# Nanobody side chains at the surface of a Bacillales ABM domain

The target was an ABM domain-containing protein from Bacillales.

Target sequence: MIIIHAKFYVNPEKREGFLAEVKPLIAESQAEEGNIYYDLYEQSEQKNVFIMVEAWRDSEAVKFHNATSHFTSFAGKAGEFLSAPLEVKLYNAEETNV

Starting nanobody, numbered sequentially along the chain: QVQLQESGGGVVGPGGSLRLACAFSGRTESIYLAAWFRQTPGEERDFVAAISDDGSYTSYGDFVEGRFTITRDNAKNTVNLQMNFLKPEDTADYYCAAITYSGGGRLFQYWGQGTQVTVSS

Folding the sequences together gives this model.
Amino acid sequence: MIIIHAKFYVNPEKREGFLAEVKPLIAESQAEEGNIYYDLYEQSEQKNVFIMVEAWRDSEAVKFHNATSHFTSFAGKAGEFLSAPLEVKLYNAEETNV
Amino acid sequence: QVQLQESGGGVVGPGGSLRLACAFSGRTESIYLAAWFRQTPGEERDFVAAISDDGSYTSYGDFVEGRFTITRDNAKNTVNLQMNFLKPEDTADYYCAAITYSGGGRLFQYWGQGTQVTVSS
């Protein structure tokens, strides 16, 4: 299972545009066969700081997702909304029973 | 570091064809996604086409309607866009762009300078 954390530092003046653009990205990403979950959260203590928390079946699912029109369309525009560089961390992970 | 250079833009009549090329240089092994975008003055940049590093996955913007084909030649470090049945509304600056493995890249960090396509009536 691949876990992705993508952290967005959104320009306050661009907040509504960012949320409008990310909404179809979330819906279409969640419809992909290889997606386990794809959810956007805002940091409770820092307005306009968001994290996308993603889980993918495997690295092939991530490769497919990264080539989709909904991802690439958003990725081409996303820099317009940010006040700082996107921060991304990827993990190869297994769910544990503890 | 990756550098991208577009070529193949020009002027054609409606229904004509053009083939755009994007040449990569530098750390080209780090590219996992390449894409074409287009922009007309005063408008937002539109997604045209994308291709994965091994060519196994492609996607197209809705306006393409089967008229364009993206291909990749890893031996030549090029990504090509075959554009057929061109319409006046396809007139734009066309940019190639890349996402790399480094930094967990989820945004297009590398862009070419663009090549103009003009479809005149």

All structures and binding effects described here were computed, and none were measured.

## The CDRs around target K63, N66 and F71

Design 1 made the swaps L33->M, D54->E, I99->P and R106->L in the starting nanobody. L33 had rested on target N66 and A67, D54 had paired with K63, and I99 had touched F71. R106 had lain against I4, F71 and V88, with a salt bridge to target E54 and a hydrogen bond to N66. The set was predicted to be severely damaging. L106 kept only F71 and V88, P99 lost contact, and the salt bridges to K63 disappeared. Shedding so much charge pairing probably contributed.

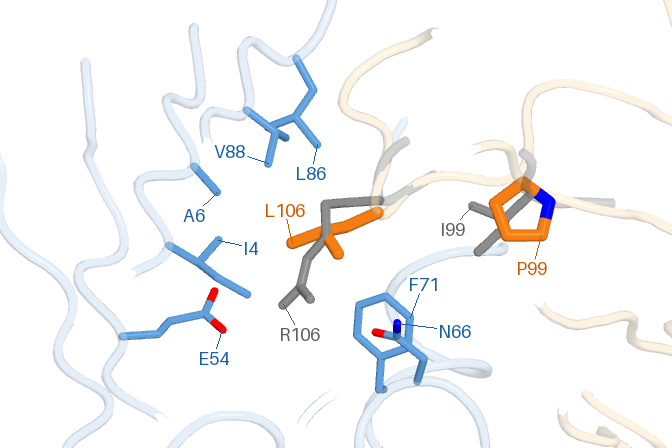
R106->L and I99->P near target E54, N66, F71 and V88, with old side chains gray, new ones orange and target residues blue. These views use one predicted model apiece and draw its polar contacts as dashes; some don't hold up in repeat predictions, and the text doesn't count them.

Design 2 combined Y32->L, L33->V, T58->V and L107->I. Y32 had hydrogen-bonded to target N66 beside L33, T58 had grazed A67, and L107 had touched A75 and L86. This was predicted to boost binding, and it became the incumbent with all four swaps. V33 still met N66, but L32 and I107 had no lasting contacts, so the contacts did not explain the gain.

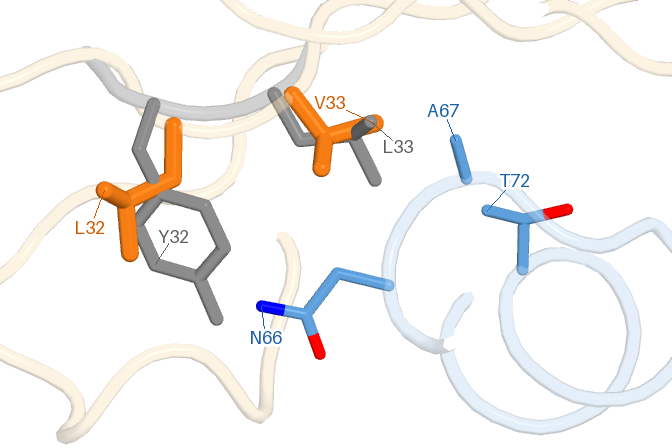
L33->V and Y32->L beside target N66, A67 and T72.

Design 3 introduced S56->T, S59->T, R106->N and F108->L. S56 had skimmed target K63, S59 had bonded to the backbone of A67 and S69, R106 still bridged to E54, and F108 had covered T72, A75 and G76. A large loss was predicted. The nanobody shifted, leaving L108 on P85 and N106 only brushing P85 through E87. The shorter side chains plausibly could not maintain the earlier hold.

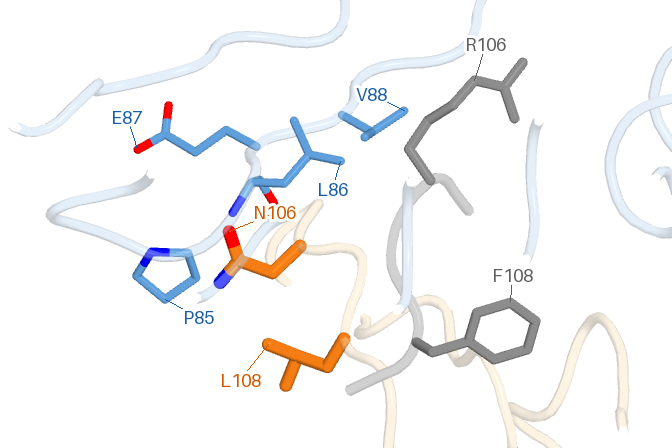
R106->N and F108->L near target P85 through V88, with the old binder laid onto the new pose.

Design 4 carried V33->T, Y57->F, V58->L and F108->H. V33 had touched target N66, Y57 had hydrogen-bonded to E60 while lying on K63 and F64, V58 had grazed A67, and F108 had covered T72, A75 and G76. These swaps were expected to reduce affinity sharply. F57 kept the packing without the hydrogen bond, and H108 moved to P85 as the pose changed. CDR3 gained backbone bonds to L86 and V88, but these apparently did not offset the losses, which included salt bridges to K63 and E54.

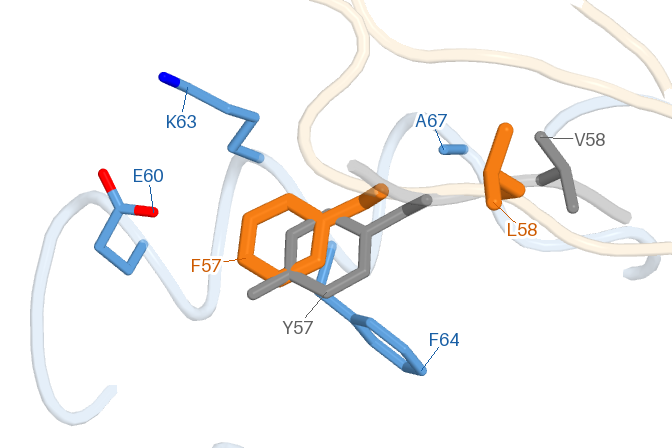
Y57->F and V58->L against target E60, K63, F64 and A67.

## CDR3 and its neighbours between helix and strand

Design 5 changed two CDR3 residues that had no regular target contact, S102->D and Q109->A. The pair was predicted to be advantageous, and both were carried into the new incumbent. D102 stayed off the target, while A109 settled onto G76, where the lack of a side chain lets a methyl group approach the helix closely.

The nanobody also repositioned. Y101, G105 and I107 now hydrogen-bonded to the target backbone at V88 and L86, and R106 and F108 lay on P85. The small residue at 109 may have favored this seating, although it was never separated from D102 in a single-swap comparison.

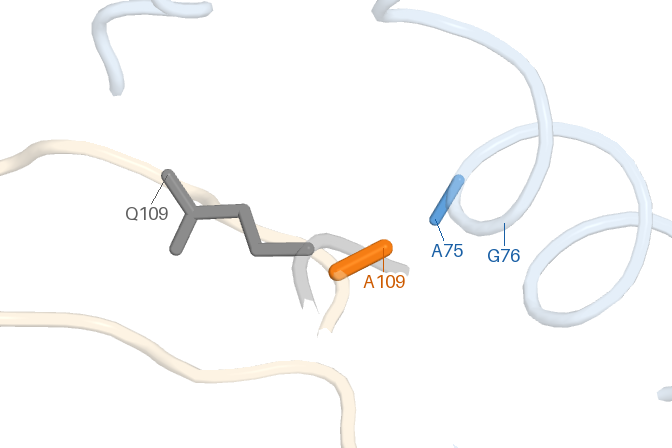
Q109->A beside target A75 and G76, with the old binder laid onto the new pose.

Design 6 restored four starting residues through L32->Y, V33->L, V58->T and A109->Q. In the incumbent, L32 had touched target N66 and F71, V33 had touched N66 and A67, V58 had been free, and A109 had sat on G76. The reversal was predicted to diminish binding. Y32 found the backbone of K63, but Q109 lost G76 and the pose moved. Keeping D102 and I107 was therefore not enough to preserve the predicted gains.

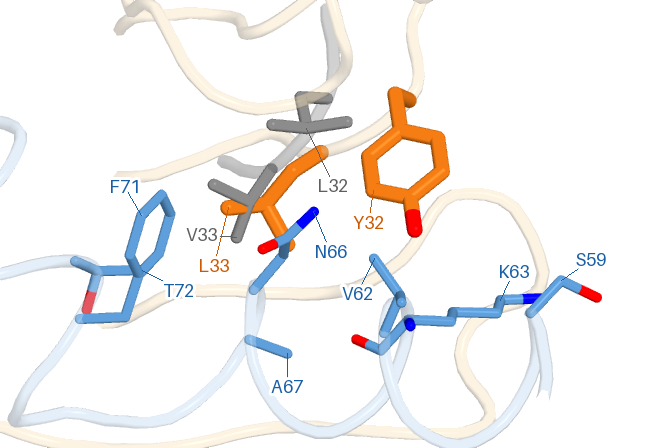
V33->L and L32->Y near target K63, N66, A67 and F71.

Design 7 brought together A50->P, S52->Q, Y101->F and F108->L. A50 had contacted target A67 and T72, S52 had met K63, Y101 had lain on V88 and L90 while bonding to the V88 backbone, and F108 had touched P85. The prediction was a steep loss. Q52 bonded to the K63 backbone, but P50 lost A67, V33 lost N66 and A67, and F101 lacked the hydroxyl bond. Proline and a longer glutamine may have disturbed the close fit of CDR2 against the helix.

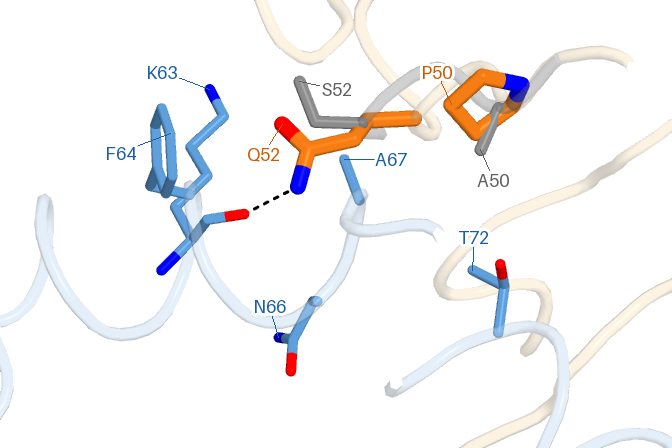
S52->Q and A50->P facing target K63, A67 and T72.

Design 8 paired E29->D, at a position without stable contact, with R106->Y, where arginine had rested on target P85. It was expected to reduce affinity. Y106 reached into a pocket lined by A6, F8, F71, L86 and V88 and hydrogen-bonded to Y38 and E54. That pocket suited tyrosine chemically, but the nanobody moved, and V33 and A50 left A67. The displacement may have cost more than the pocket returned.

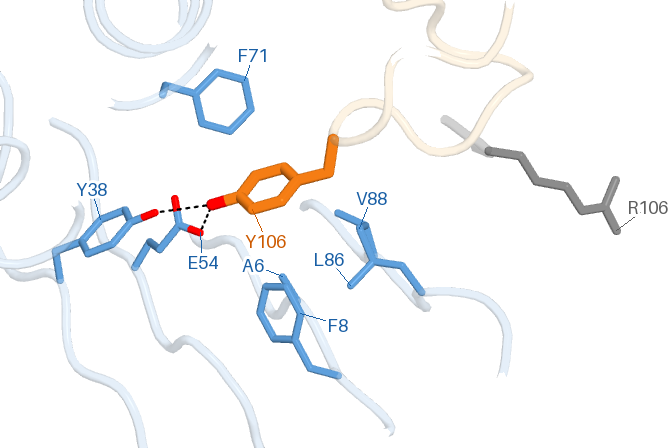
R106->Y among target F8, Y38, E54 and F71, with the old binder laid onto the new pose.

Design 9 tried L32->F, Y57->H, Y101->W and I107->F. L32 had touched target N66 and F71, Y57 had bonded to E60, Y101 had held V88 and L90, and I107 had packed on L86 and V88. These were predicted to be damaging together. F32, H57 and F107 preserved their predecessors' contacts, whereas W101 kept only L90 and binder I99 lost F71. The larger rings in CDR3 perhaps fitted the strand less well.

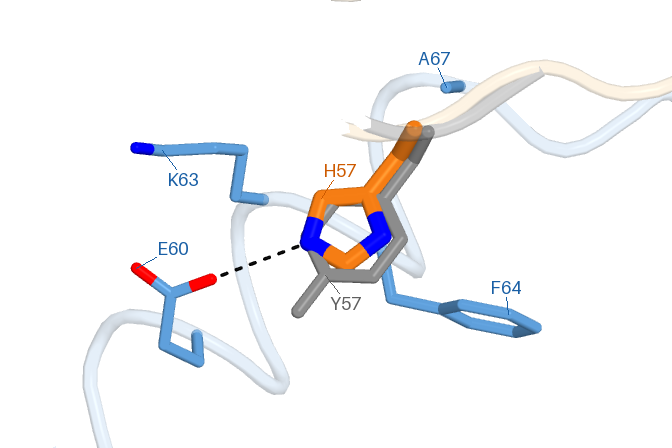
Y57->H beside target E60, K63 and F64.

Design 10 comprised L32->F, Y101->S, G103->R and R106->Y. L32 had lain on target N66 and F71, Y101 on V88 and L90, and R106 on P85, while G103 had been free. A loss was predicted. S101, probably too short to reach the strand, made no lasting contact, and neither did R103. Y106 again entered the pocket by F8 and Y38 in a shifted pose, and framework E44 lost its salt bridge to K77.

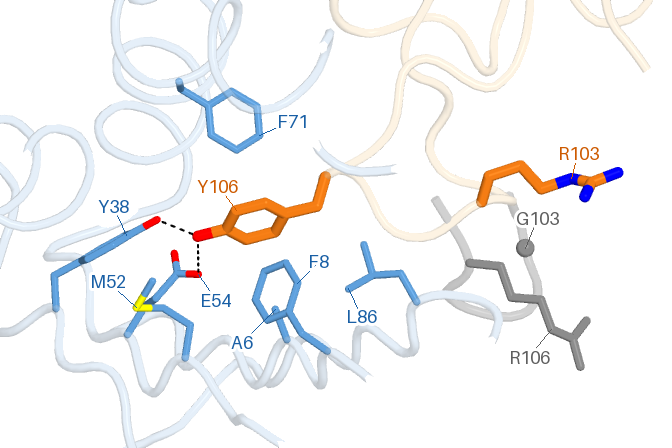
R106->Y and G103->R with target F8, Y38, E54 and F71, the old binder laid onto the new pose.

Design 11 contained L32->Y, A35->G, S52->I and G105->D. L32 had touched target N66 and F71, A35 had grazed T72, S52 had met K63, and G105 had formed a backbone bond with V88. The combination was predicted to diminish binding greatly. Y32 bonded to N66 but left F71, and D105 merely brushed L86 in an altered pose. Glycine may be what lets the loop lie close enough to pair with the strand.

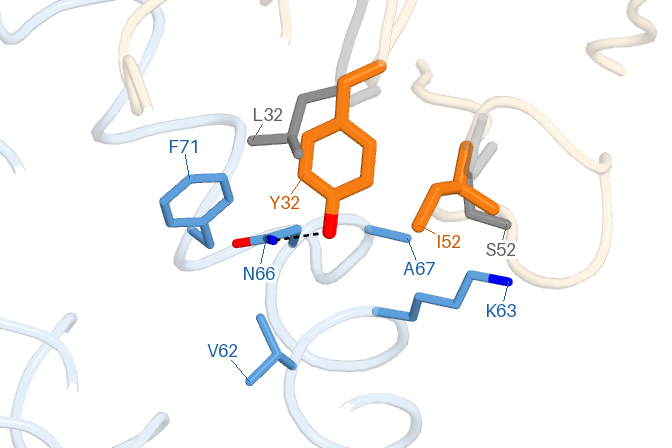
L32->Y and S52->I near target K63, N66 and F71.

Design 12 took G103->R and R106->Y alone, replacing the uninvolved glycine and the arginine on target P85. The pair was expected to lower affinity. R103 had no stable partner, Y106 occupied the pocket, and the nanobody again gave up the contacts of V33 with A67 and E44 with K77. Because Y101 was intact here, its removal was probably not the whole explanation for design 10.

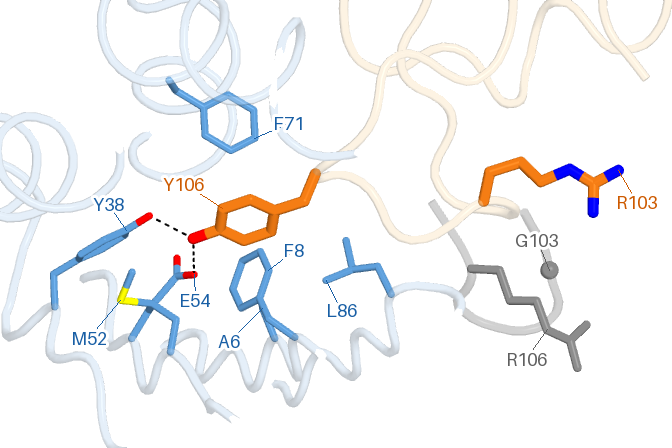
R106->Y and G103->R near target A6, F8, Y38 and E54, with the old binder laid onto the new pose.

## CDR2 on the helix, CDR3 on the strand

Design 13 made the swaps D53->E, Y57->F, Y101->D and A109->D. D53 had grazed target K63, Y57 had bonded to E60, Y101 had held V88 and L90, and A109 had touched G76. They were predicted to be highly damaging. Neither new aspartate kept a contact, and F57 slid to F64, A67 and T68. R106 regained E54 and N66 in the changed pose, but carboxylates were likely poor replacements at two largely nonpolar sites.

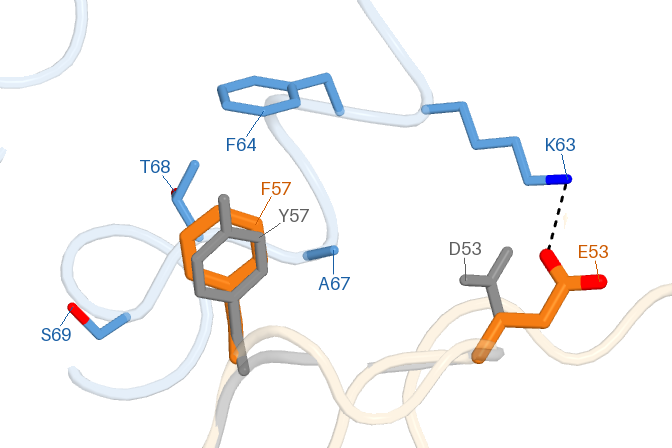
Y57->F and D53->E near target K63, F64, A67 and T68, with the old binder laid onto the new pose.

Design 14 removed two hydroxyls with S59->G and Y101->F. The old residues had hydrogen-bonded to the target backbone at A67 and V88, respectively. The swaps were predicted to be tolerated, with about the same binding, and the incumbent stayed. Both bonds vanished, but F101 still lay on V88 and L90. This suggested that the ring mattered more than its hydroxyl, and that Y101->F was unlikely to be the main problem in design 7.

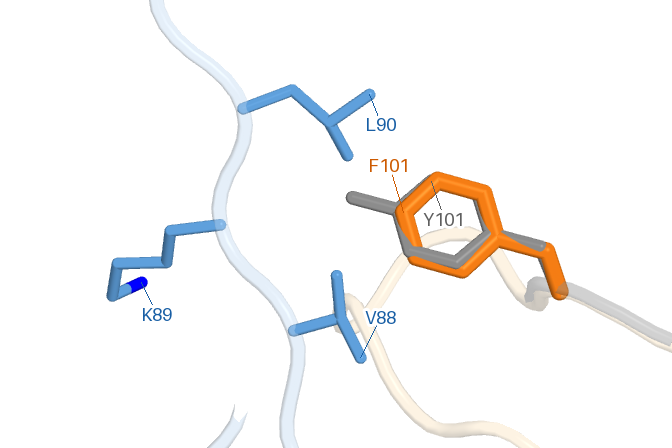
Y101->F against target V88, K89 and L90.

Design 15 combined S56->R and I107->N. S56 had only skimmed target K63, while I107 had packed on L86 and V88 and made a backbone bond to L86. This was predicted to diminish binding. R56 formed a salt bridge with E60 but also approached the positive K63, and N107 came off the strand as the pose moved. A polar amide probably could not replace isoleucine on that hydrophobic surface.

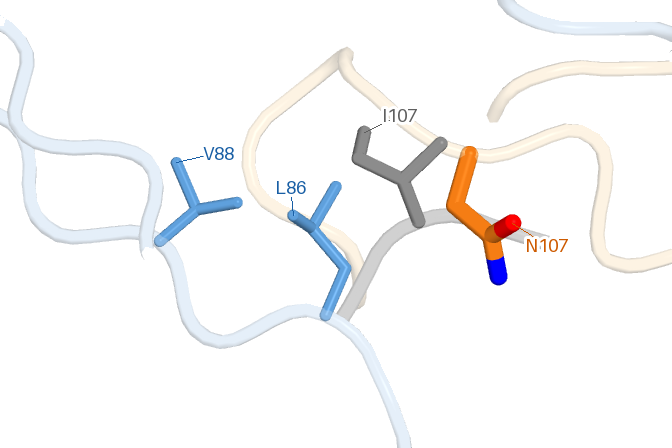
I107->N beside target L86 and V88.

Design 16 joined L32->F, G103->R, G104->N and R106->Y. L32 had touched target N66 and F71, neither glycine had a steady contact, and R106 had lain on P85. It was expected to enhance affinity, and all four swaps passed into the new incumbent. F32 kept N66 and F71, while R103 and N104 stayed off the target.

This time the pose held, and Y106 lay on P85 and E87, outside the pocket. Only F32 and N104 distinguished this design from design 12, and F32 had not prevented the shift in design 10. N104 may therefore have restrained the loop, though no design isolated it.

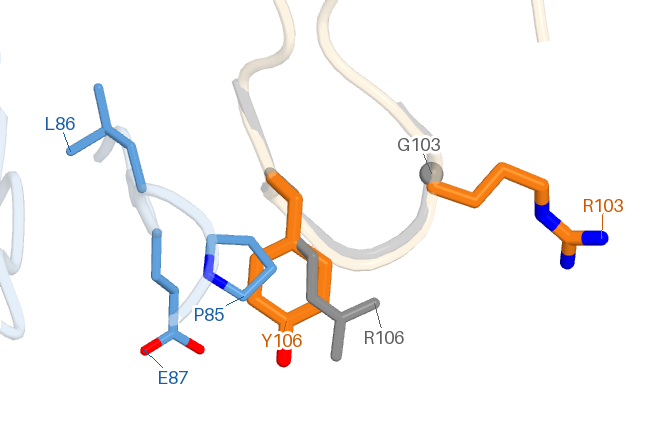
R106->Y and G103->R near target P85, L86 and E87.

## CDR1 at N66 and the loop over P85

Design 17 applied F32->Y, V33->A, Y57->T and I107->L. F32 had contacted target N66 and F71, V33 had touched N66, A67 and T72, Y57 had held E60, K63 and F64, and I107 had paired with L86. The predicted loss was large. No reliable pose emerged, so new contacts could not be assigned. Altering all three CDRs may have weakened too many supports at once.

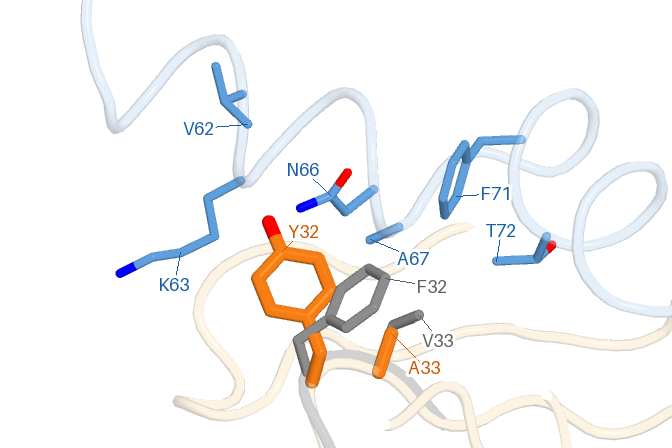
F32->Y and V33->A near target N66, A67, F71 and T72, with the variant laid onto the earlier design's pose.

Design 18 returned to starting residues with F32->Y, V33->L, V58->T and N104->G. F32 and V33 had covered target N66, A67, F71 and T72, whereas V58 and N104 had been free. Affinity was expected to fall markedly. L33 retained valine's contacts, but Y32 lost F71, and binder A50, I99 and A109 lost A67, A75 and G76, respectively. Extra bulk in CDR1 or a looser CDR3 could each have unsettled the fit.

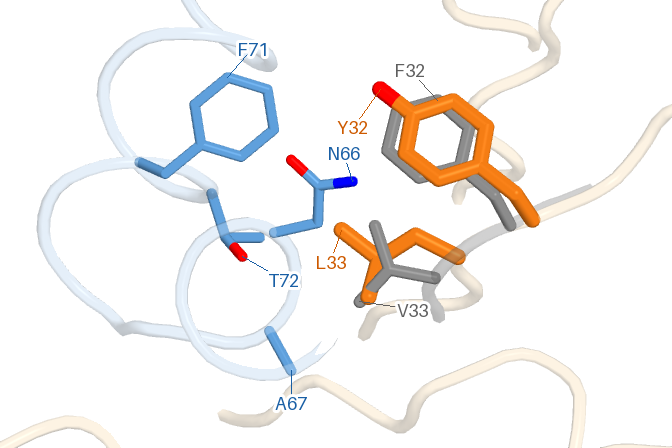
V33->L and F32->Y against target N66, A67, F71 and T72.

Design 19 paired D54->N with Y106->A. Binder D54 had formed a salt bridge with target K63, and Y106 had packed on P85 and E87. The swaps were predicted to be very damaging. N54 hardly reached K63, S52 also lost it, and A106 only grazed P85 and L86. Removing the charge, the ring or both could account for the result.

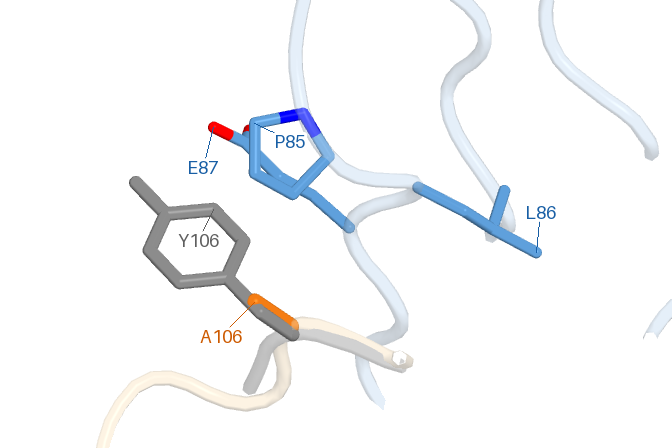
Y106->A beside target P85, L86 and E87.

## What the predictions favor on this target

Design 16 was the best overall, with a confidently modelled interface and much better predicted binding than the start. It differed by Y32->F, L33->V, T58->V, S102->D, G103->R, G104->N, R106->Y, L107->I and Q109->A.

Final sequence: QVQLQESGGGVVGPGGSLRLACAFSGRTESIFVAAWFRQTPGEERDFVAAISDDGSYVSYGDFVEGRFTITRDNAKNTVNLQMNFLKPEDTADYYCAAITYDRNGYIFAYWGQGTQVTVSS

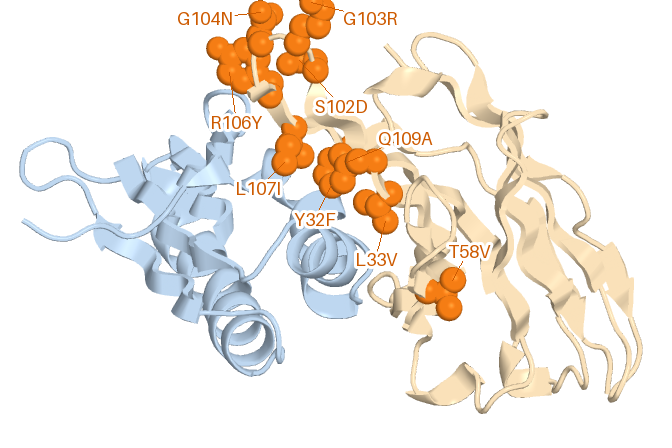
The final complex, with the target pale blue, the binder pale orange and the side chains that differ from the start as orange spheres.

The predictions favored a binder that held the target's helical face and adjacent strand together, although grouped swaps left individual preferences as inferences. On the helical face, that meant hydrophobic F32 at target N66 and F71, compact V33 and A50 against A67 and T72, and small A109 on G76. Acidic residues at binder positions 54 and 44 met K63 and K77, with aspartate the favored length at 54, while Y57 supplied a ring for F64 and a hydroxyl for E60.

Along the strand, the predictions favored tyrosine or phenylalanine at 101 over target V88 and L90, glycine at 105 and isoleucine at 107 for backbone pairing, and aromatic rings at 106 and 108 over P85. Tyrosine at 106 was favored only in the company of F32 and N104.

They argued against small polar or acidic residues at 101, 107 and 109, a side chain at 105, and added bulk at 50 and 52. They also disfavored filling the pocket by target F8 and Y38 at the cost of the wider fit, since every design that put tyrosine there shifted the nanobody and was predicted to bind less well than its incumbent.